Scientist: The residue that catches my eye on this target is a tyrosine on an exposed helix, because so much of the nanobody gathers around it. The target is a transposase IS200-like domain-containing protein from Aquirufa, possibly one domain of it. Here are the two chains, each numbered sequentially from its first residue.
Target: MNMSDSLIQIYVHAVWTTKNREPFILPELKDPLCKHIQAELEKMNCQLIIINSMPNRIHCLFSICSTKSISFIIKQIKGSSSRYINLQYSPPNKLEWQIGYAAFSVSKLALNKVYEYIKFQHDIHGFKSMDNK
Starting nanobody: DVQLVESGGGLVQPGGSLRLSCAASESISSDSLMAWYRQGPGEQRELVAVISSRGVTNYADSVKGRFTISRDNAKNMVYLLMSNLRPEDTAVYYCNRYGEKPWGQGTQVTVSS

Predicted complex (target, then binder):
């Protein structure tokens, strides 16, 4: 995002899963996948705050500084990320995303809590999004 | 209404180190995602590092492995330890709660060859 006179304080916690929740995201794929998603968000002028990958899903927290809809943003990063991983790494099981996603607005007061939730997943009680892992 | 004052900048040679400090006027421990930003000449302000209330950190790729953010909740301080500095790290560095304005005065870091 440009740092114009407008202040945009719109934060999104997005979650999506692999097809049928299969564990397609092998440990060695985690870093390249997350870096690719970060780069795609930045191309759309969205600032990634934190991303974490589990074997069967992605959580990310980002700010929206783009004129693009949340659906466009998530469709773009899902489509390009699966294509990237499959072409560059040819994993034994092709990475496929499940159709759909969850996206939640995050207030400034909740940023710290959501950030820690995404980092640890299993250590944060009381904050609910889509997942139980 | 948290007031944040950055300090610790200066002139340093490439490969050198500096520790920046950010003093907060009130407690930041319980509910604040804290961040360091920087803005180089003619550039947009960029996020450098974040730290959660429980000390969980994340870094921009450009500084990963060289910079360390930390906080001392008892003293209401946030720090940025910068190692192996490069000329491209030259910028005014700002500390704030993530996403908040107004920005403080910042502290100038100049890395000259």
That tyrosine is Tyr115. In the starting pose the nanobody's Leu33, Val50, Ser52 and Val56 all pack on it. How solid is any of this?

Colleague: Every pose and every effect on binding we discuss is calculated; nothing has been measured at the bench. Tyr115 has useful neighbours: Glu116 and Lys119 on the same helix, and Ile49 on a nearby strand. The starting design is our first template.

Scientist: Take L33H/N58I. Leu33, in CDR1, packs on the target's Asn112 and Tyr115. Asn58, in CDR2, uses its side chain to hydrogen-bond the backbone of Ile49 and its own backbone to bond Tyr115. Does this variant gain or lose affinity against the template?

Colleague: It loses affinity in the prediction, by a wide margin, so the template stays. The model finds no reliable placement for the variant, so there are no new contacts to read. Histidine is more polar than leucine, which may suit a greasy contact poorly, but the two substitutions can't be separated.

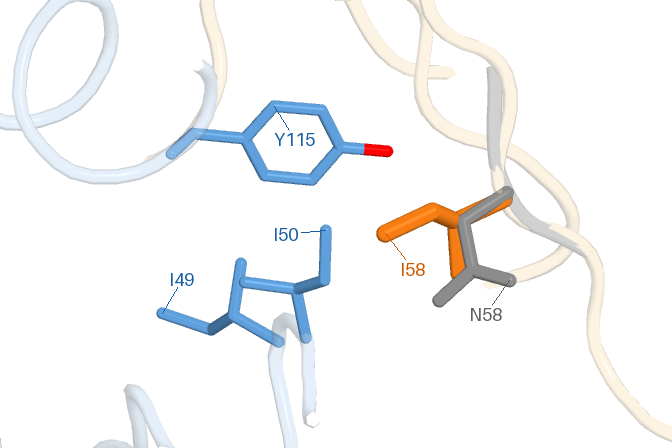
Close-up of N58I laid onto the template's pose, with the old side chain gray, the new one orange, and the target's Ile49, Ile50 and Tyr115 blue. Here and below, any dashes link polar atoms that lie close in one sampled model; the text follows the consensus of the predictions, so the two can differ.

Scientist: Next is S53P, also in CDR2. Ser53 hydrogen-bonds Asn112 through both backbone and side chain, and its side chain also reaches Glu116. What would you expect the change to do to binding strength, if anything?

Colleague: Probably weaken it; the predicted loss is clear, and the template is unchanged. No trustworthy pose comes back. Proline lacks serine's hydroxyl and stiffens the loop, so those hydrogen bonds are probably hard to keep.

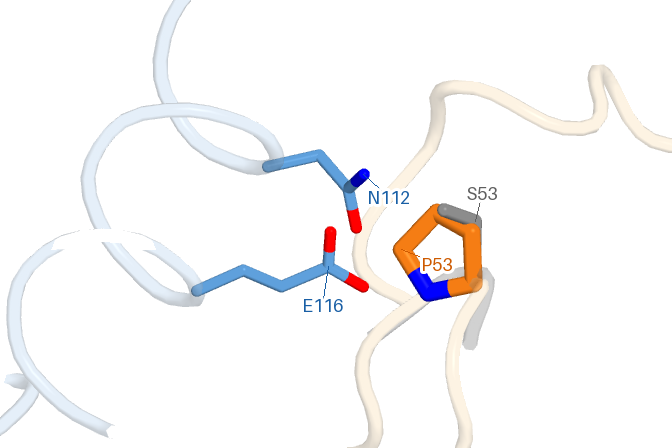
Close-up of S53P laid onto the template's pose, with the target's Asn112 and Glu116.

Scientist: L33R/N58S returns to the first pair of positions: Leu33 on Asn112 and Tyr115, Asn58 bonded to Ile49 and Tyr115. What does it do to binding?

Colleague: It weakens binding severely, as modelled, and we keep the template. Again the interface can't be resolved with any confidence. Arginine puts a charge where leucine made a nonpolar contact, a likely problem, though the serine may share the blame.

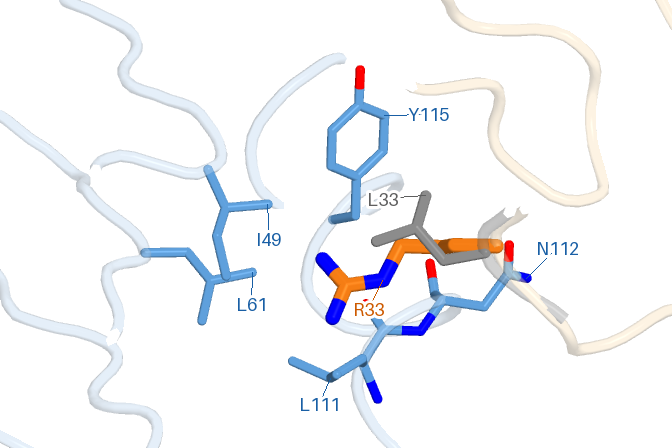
Close-up of L33R laid onto the template's pose, with the target's Ile49, Leu61, Leu111, Asn112 and Tyr115.

Scientist: Now R54W. Arg54 in CDR2 forms a salt bridge with Glu116, packs on it, and hydrogen-bonds it through the backbone. If this variant were built, would it beat the template?

Colleague: Probably not; it is predicted to fall far short, and the template carries on. The model can't say where the tryptophan settles. A broad aromatic ring is probably a poor replacement for a slim, charged chain beside Glu116.

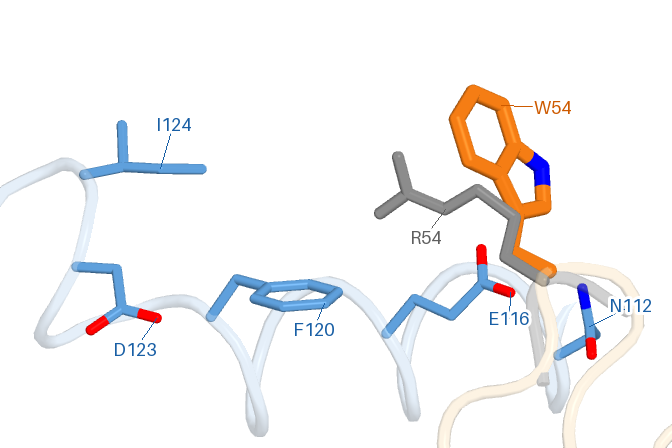
Close-up of R54W, with the target's Asn112, Glu116, Phe120, Asp123 and Ile124.

Scientist: N58K changes Asn58 alone. Its side chain bonds the backbone of Ile49, and its backbone bonds Tyr115. Is affinity gained or lost?

Colleague: Neither; predicted affinity is about level, so the template is retained. Lys58 makes only slight contact with Leu48, Ile49, Ile50 and Tyr115, and both hydrogen bonds drop out. That suggests the asparagine's bonds contribute little on balance.

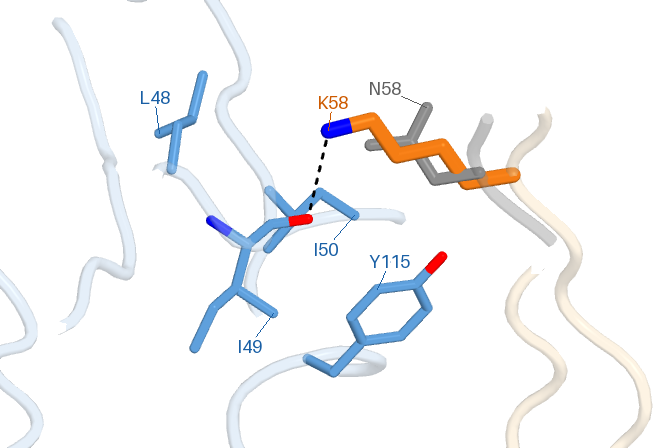
Close-up of N58K, with the target's Leu48, Ile49, Ile50 and Tyr115.

Scientist: S52E/G99S touches two loops. Ser52, in CDR2, packs on Tyr115 and Glu116 and hydrogen-bonds Glu116. Gly99, in CDR3, only grazes Gln9 and Tyr11. What would you expect here?

Colleague: Probably a much weaker binder, by the prediction, and the template holds its place. No dependable contacts emerge. Glu52 would put a negative charge near the target's own Glu116, a plausible source of repulsion, but Ser99 could matter too.

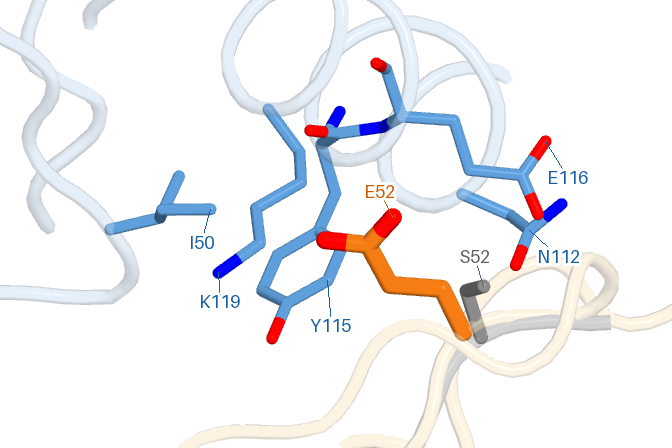
Close-up of S52E laid onto the template's pose, with the target's Ile50, Asn112, Tyr115, Glu116 and Lys119.

Scientist: N58F/Y98I next. Asn58 has the bonds we described. Tyr98, in CDR3, packs on Tyr11, Gln47, Ile49 and Leu111 and hydrogen-bonds Gln47. What does the pair do to binding?

Colleague: It strengthens binding, the model says, and this variant becomes the template. Phe58 packs on Leu48, Ile49, Ile50, Ile51 and Tyr115, keeping its backbone bond to Tyr115. Ile98 still packs on Tyr11, Ile49 and Leu111. Elsewhere Leu33 gains Leu111 and Leu47 gains Ile49, while Arg54 loses its salt bridge. More nonpolar contact is the likely reason, with the credit shared between the two.

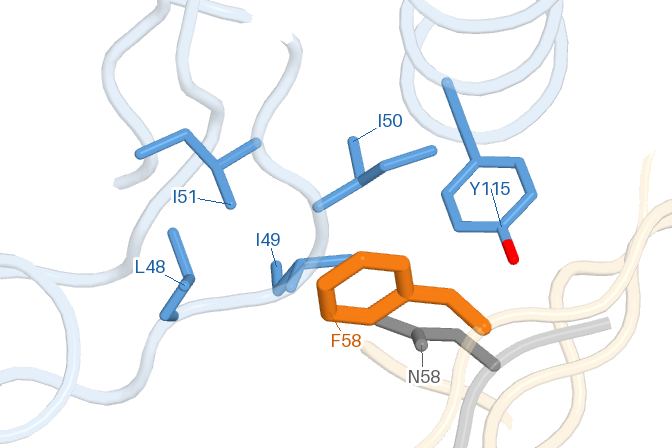
Close-up of N58F, with the target's Leu48, Ile49, Ile50, Ile51 and Tyr115.

Scientist: With that new template, R54W comes up again. Arg54 now packs on Glu116 and Phe120 and keeps its backbone bond to Glu116. Would the variant beat the template this time?

Colleague: Most likely not; the predicted shortfall is large, and the template stands. The pose is too uncertain to interpret. Even with Phe120 nearby, the bulky ring seems hard to accommodate.

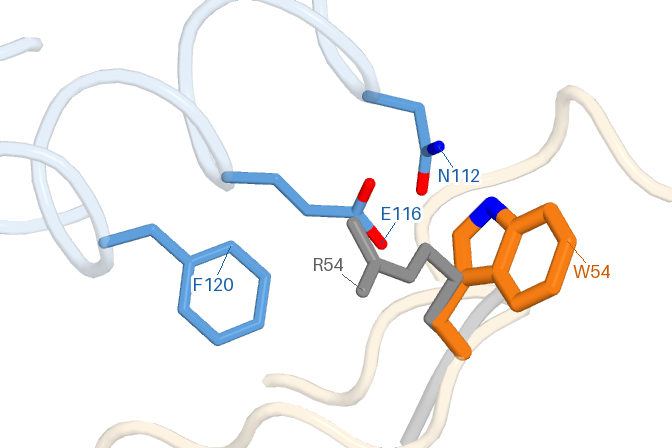
Close-up of R54W laid onto the template's pose, with the target's Asn112, Glu116 and Phe120.

Scientist: F58L/G99Y, then. Phe58 packs on Leu48 through Ile51 and on Tyr115, with a backbone bond to Tyr115. Gly99 now makes backbone hydrogen bonds to Gln9, Tyr11 and Lys108. Gain or loss?

Colleague: A heavy loss of affinity, as predicted, so the template doesn't move. The model offers no firm arrangement for either residue. Tyr99 adds a large side chain where glycine had none, which may crowd the loop, though Leu58 isn't cleared.

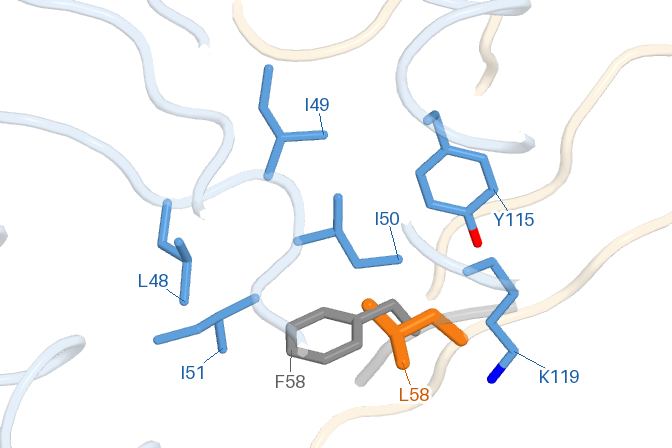
Close-up of F58L, with the target's Leu48, Ile49, Ile50, Ile51, Tyr115 and Lys119.

Scientist: What about R54Y/V56I? Arg54 has its backbone bond to Glu116 and packs on Glu116 and Phe120. Val56 bonds Tyr115 through its backbone and packs on Tyr115, Lys119 and Phe120. What would you expect for binding strength?

Colleague: Probably a sharp weakening, on the computed result, and the template remains. Neither new side chain can be placed reliably. Tyrosine, like tryptophan, is a bulky aromatic at position 54, so it is a reasonable suspect, but Ile56 came along with it.

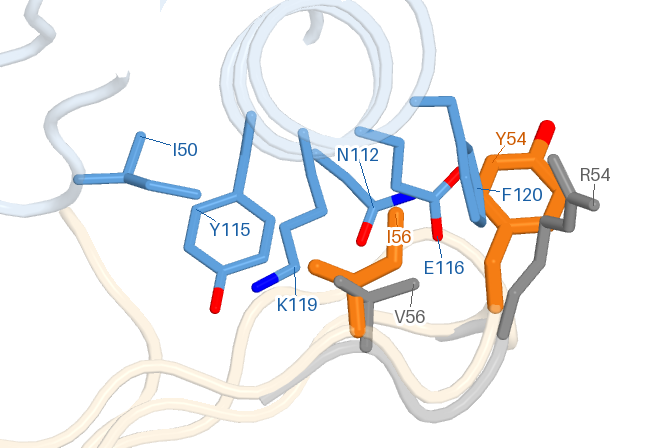
Close-up of R54Y/V56I laid onto the template's pose, with the target's Ile50, Asn112, Tyr115, Glu116, Lys119 and Phe120.

Scientist: V56L tests that second position alone, with Val56 making the contacts I just gave. What does it do to binding?

Colleague: It strengthens binding in the prediction, and V56L joins the template. Leu56 keeps the backbone bond to Tyr115 and packs on Glu116 and Lys119. Arg54 regains its salt bridge with Glu116, and Thr57 gains a backbone bond to Lys119. Leucine's longer nonpolar chain probably fits better along this stretch of helix.

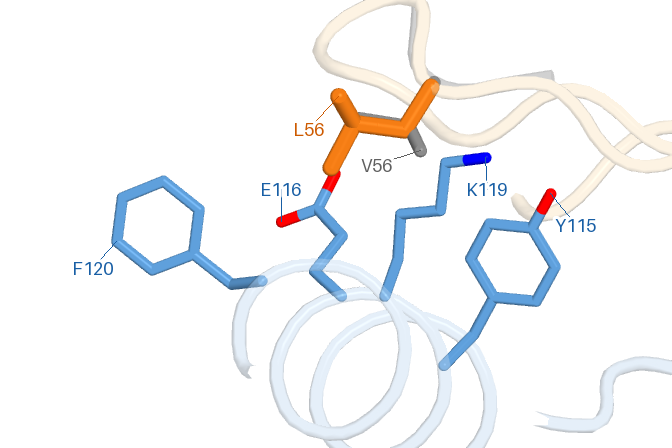
Close-up of V56L, with the target's Tyr115, Glu116, Lys119 and Phe120.

Scientist: Then T57L, right beside it. Thr57's listed contact is that backbone bond to Lys119. Would this variant outdo the template?

Colleague: Probably not; it is expected to fall short, and the template is kept. Leu57 makes the same backbone bond to Lys119, so the contacts don't explain the loss.

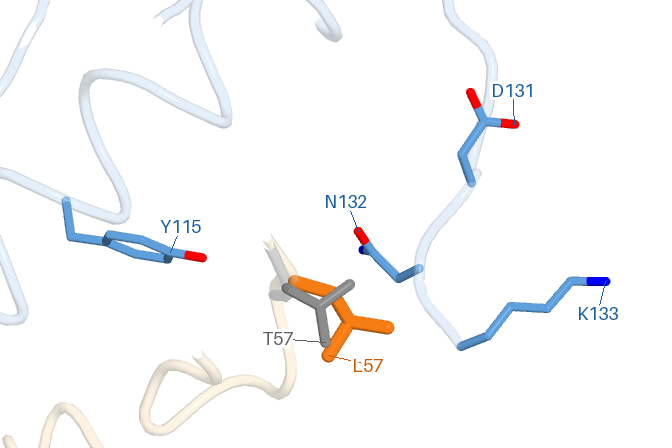
Close-up of T57L, with the target's Tyr115, Asp131, Asn132 and Lys133.

Scientist: R54N/L56S changes both neighbours. Arg54 has its salt bridge, packing and backbone bond, all to Glu116. Leu56 bonds Tyr115 through its backbone and packs on Glu116 and Lys119. Does affinity rise or fall?

Colleague: It falls, according to the prediction, and the template survives. Asn54 still packs on Glu116 and hydrogen-bonds it, but the salt bridge is gone. Ser56 packs on Lys119 and Phe120, keeping the backbone bond to Tyr115. Losing a charge pair and a nonpolar side chain together probably costs something; how much each costs is unknown.

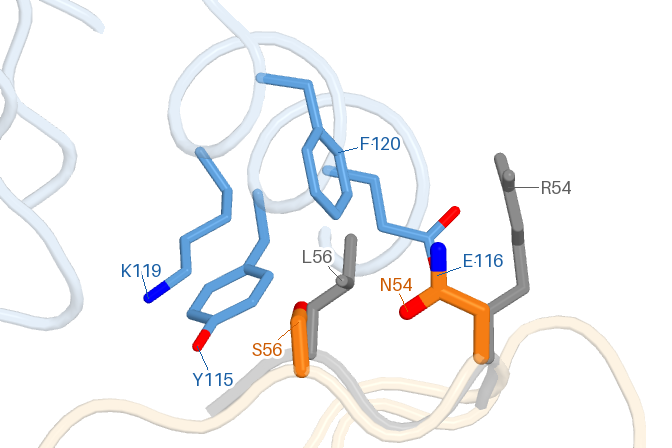
Close-up of R54N/L56S, with the target's Tyr115, Glu116, Lys119 and Phe120.

Scientist: F58N/E100Y puts asparagine back at 58. Phe58 has its broad packing on Leu48 through Ile51 and Tyr115, plus the backbone bond to Tyr115. Glu100, in CDR3, has a backbone bond to Gln9. What would you expect?

Colleague: Probably stronger binding, by the model's estimate, and this variant is the new template. Asn58 packs only on Tyr115 and keeps the backbone bond there. Tyr100 packs on Lys108. An aromatic ring beside a lysine is often favourable, which may offset the packing lost at 58, but the pair arrived together.

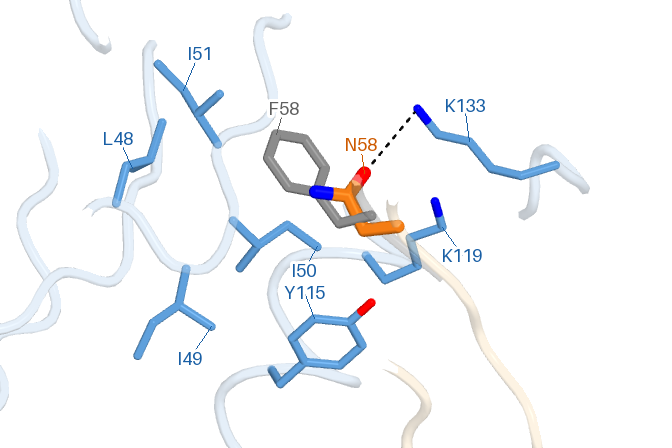
Close-up of F58N, with the target's Leu48, Ile49, Ile50, Ile51, Tyr115, Lys119 and Lys133.

Scientist: D31E/R54A now. Asp31, in CDR1, lightly touches Asn112 and Lys113. Arg54 packs on Glu116 and Phe120 and has its backbone bond to Glu116. What happens to binding?

Colleague: Nothing notable; predicted binding holds steady, and the template is left as it is. Glu31 hydrogen-bonds Asn112 and packs on Lys113, while Ala54 retains only the backbone bond to Glu116. The longer acid near Lys113 may compensate for the trimmed arginine, or neither change may matter much.

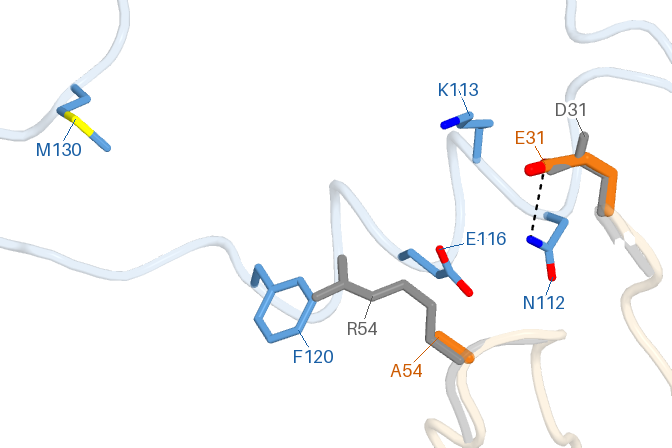
Close-up of D31E/R54A, with the target's Asn112, Lys113, Glu116, Phe120 and Met130.

Scientist: And S52Y/N58Y? Ser52 packs on Tyr115 and Glu116 and hydrogen-bonds Glu116. Asn58 packs on Tyr115 and bonds it through the backbone. Would it beat the template if built?

Colleague: Probably not; it is predicted to land far behind, so the template is untouched. No credible pose supports either tyrosine. Two large rings in place of two small polar residues may be too much bulk, though either could be responsible.

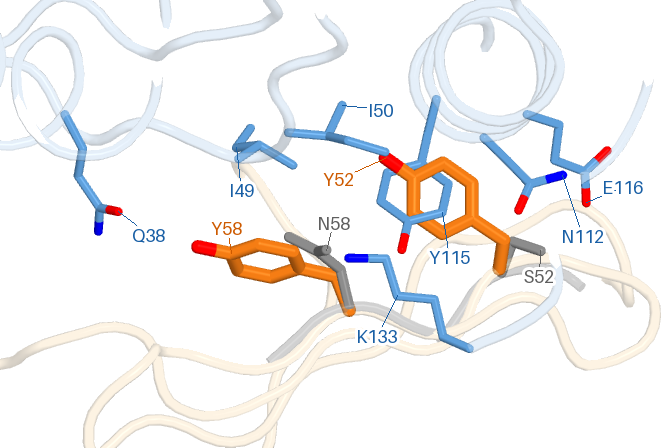
Close-up of S52Y/N58Y laid onto the template's pose, with the target's Gln38, Ile49, Ile50, Asn112, Tyr115, Glu116 and Lys133.

Scientist: So where does that leave the best design?

Colleague: With the F58N/E100Y variant. Against the start it carries Y98I, V56L and E100Y, with position 58 back to asparagine, and its predicted gain over the start is large.
Final nanobody: DVQLVESGGGLVQPGGSLRLSCAASESISSDSLMAWYRQGPGEQRELVAVISSRGLTNYADSVKGRFTISRDNAKNMVYLLMSNLRPEDTAVYYCNRIGYKPWGQGTQVTVSS

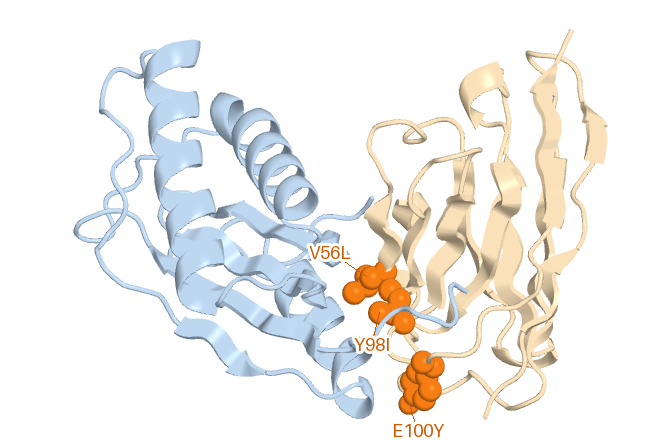
The whole final complex, with the target pale blue, the binder pale orange, and the side chains that differ from the start shown as orange spheres.

Scientist: What does this target want from a binder, then?

Colleague: The predictions favor a CDR2 that lies along the helix around Tyr115, Glu116 and Lys119. Position 56 wants a nonpolar chain, and leucine beats valine there on its own. Position 53 should stay serine, since proline alone hurts, and threonine is better than leucine at 57. Small, polar Ser52 looks worth keeping, although glutamate and tyrosine were tried there only alongside other changes.

At 54, avoid tryptophan, which fails alone in two templates; tyrosine is doubtful too. Arginine suits Glu116, but its side chain may be dispensable, because alanine held level when paired with D31E. Position 58 is less clear: lysine matched asparagine, and phenylalanine arrived with one gain and left with another.

Beyond the helix, the patch formed by Tyr11, Ile49 and Leu111 favors nonpolar side chains, with Leu33 and Ile98 filling it in the final design. Polar or charged replacements at 33 look risky, though none was tested alone. In CDR3, glycine at 99 seems the safe choice, and an aromatic at 100 to meet Lys108 is promising, with the same caution about paired changes.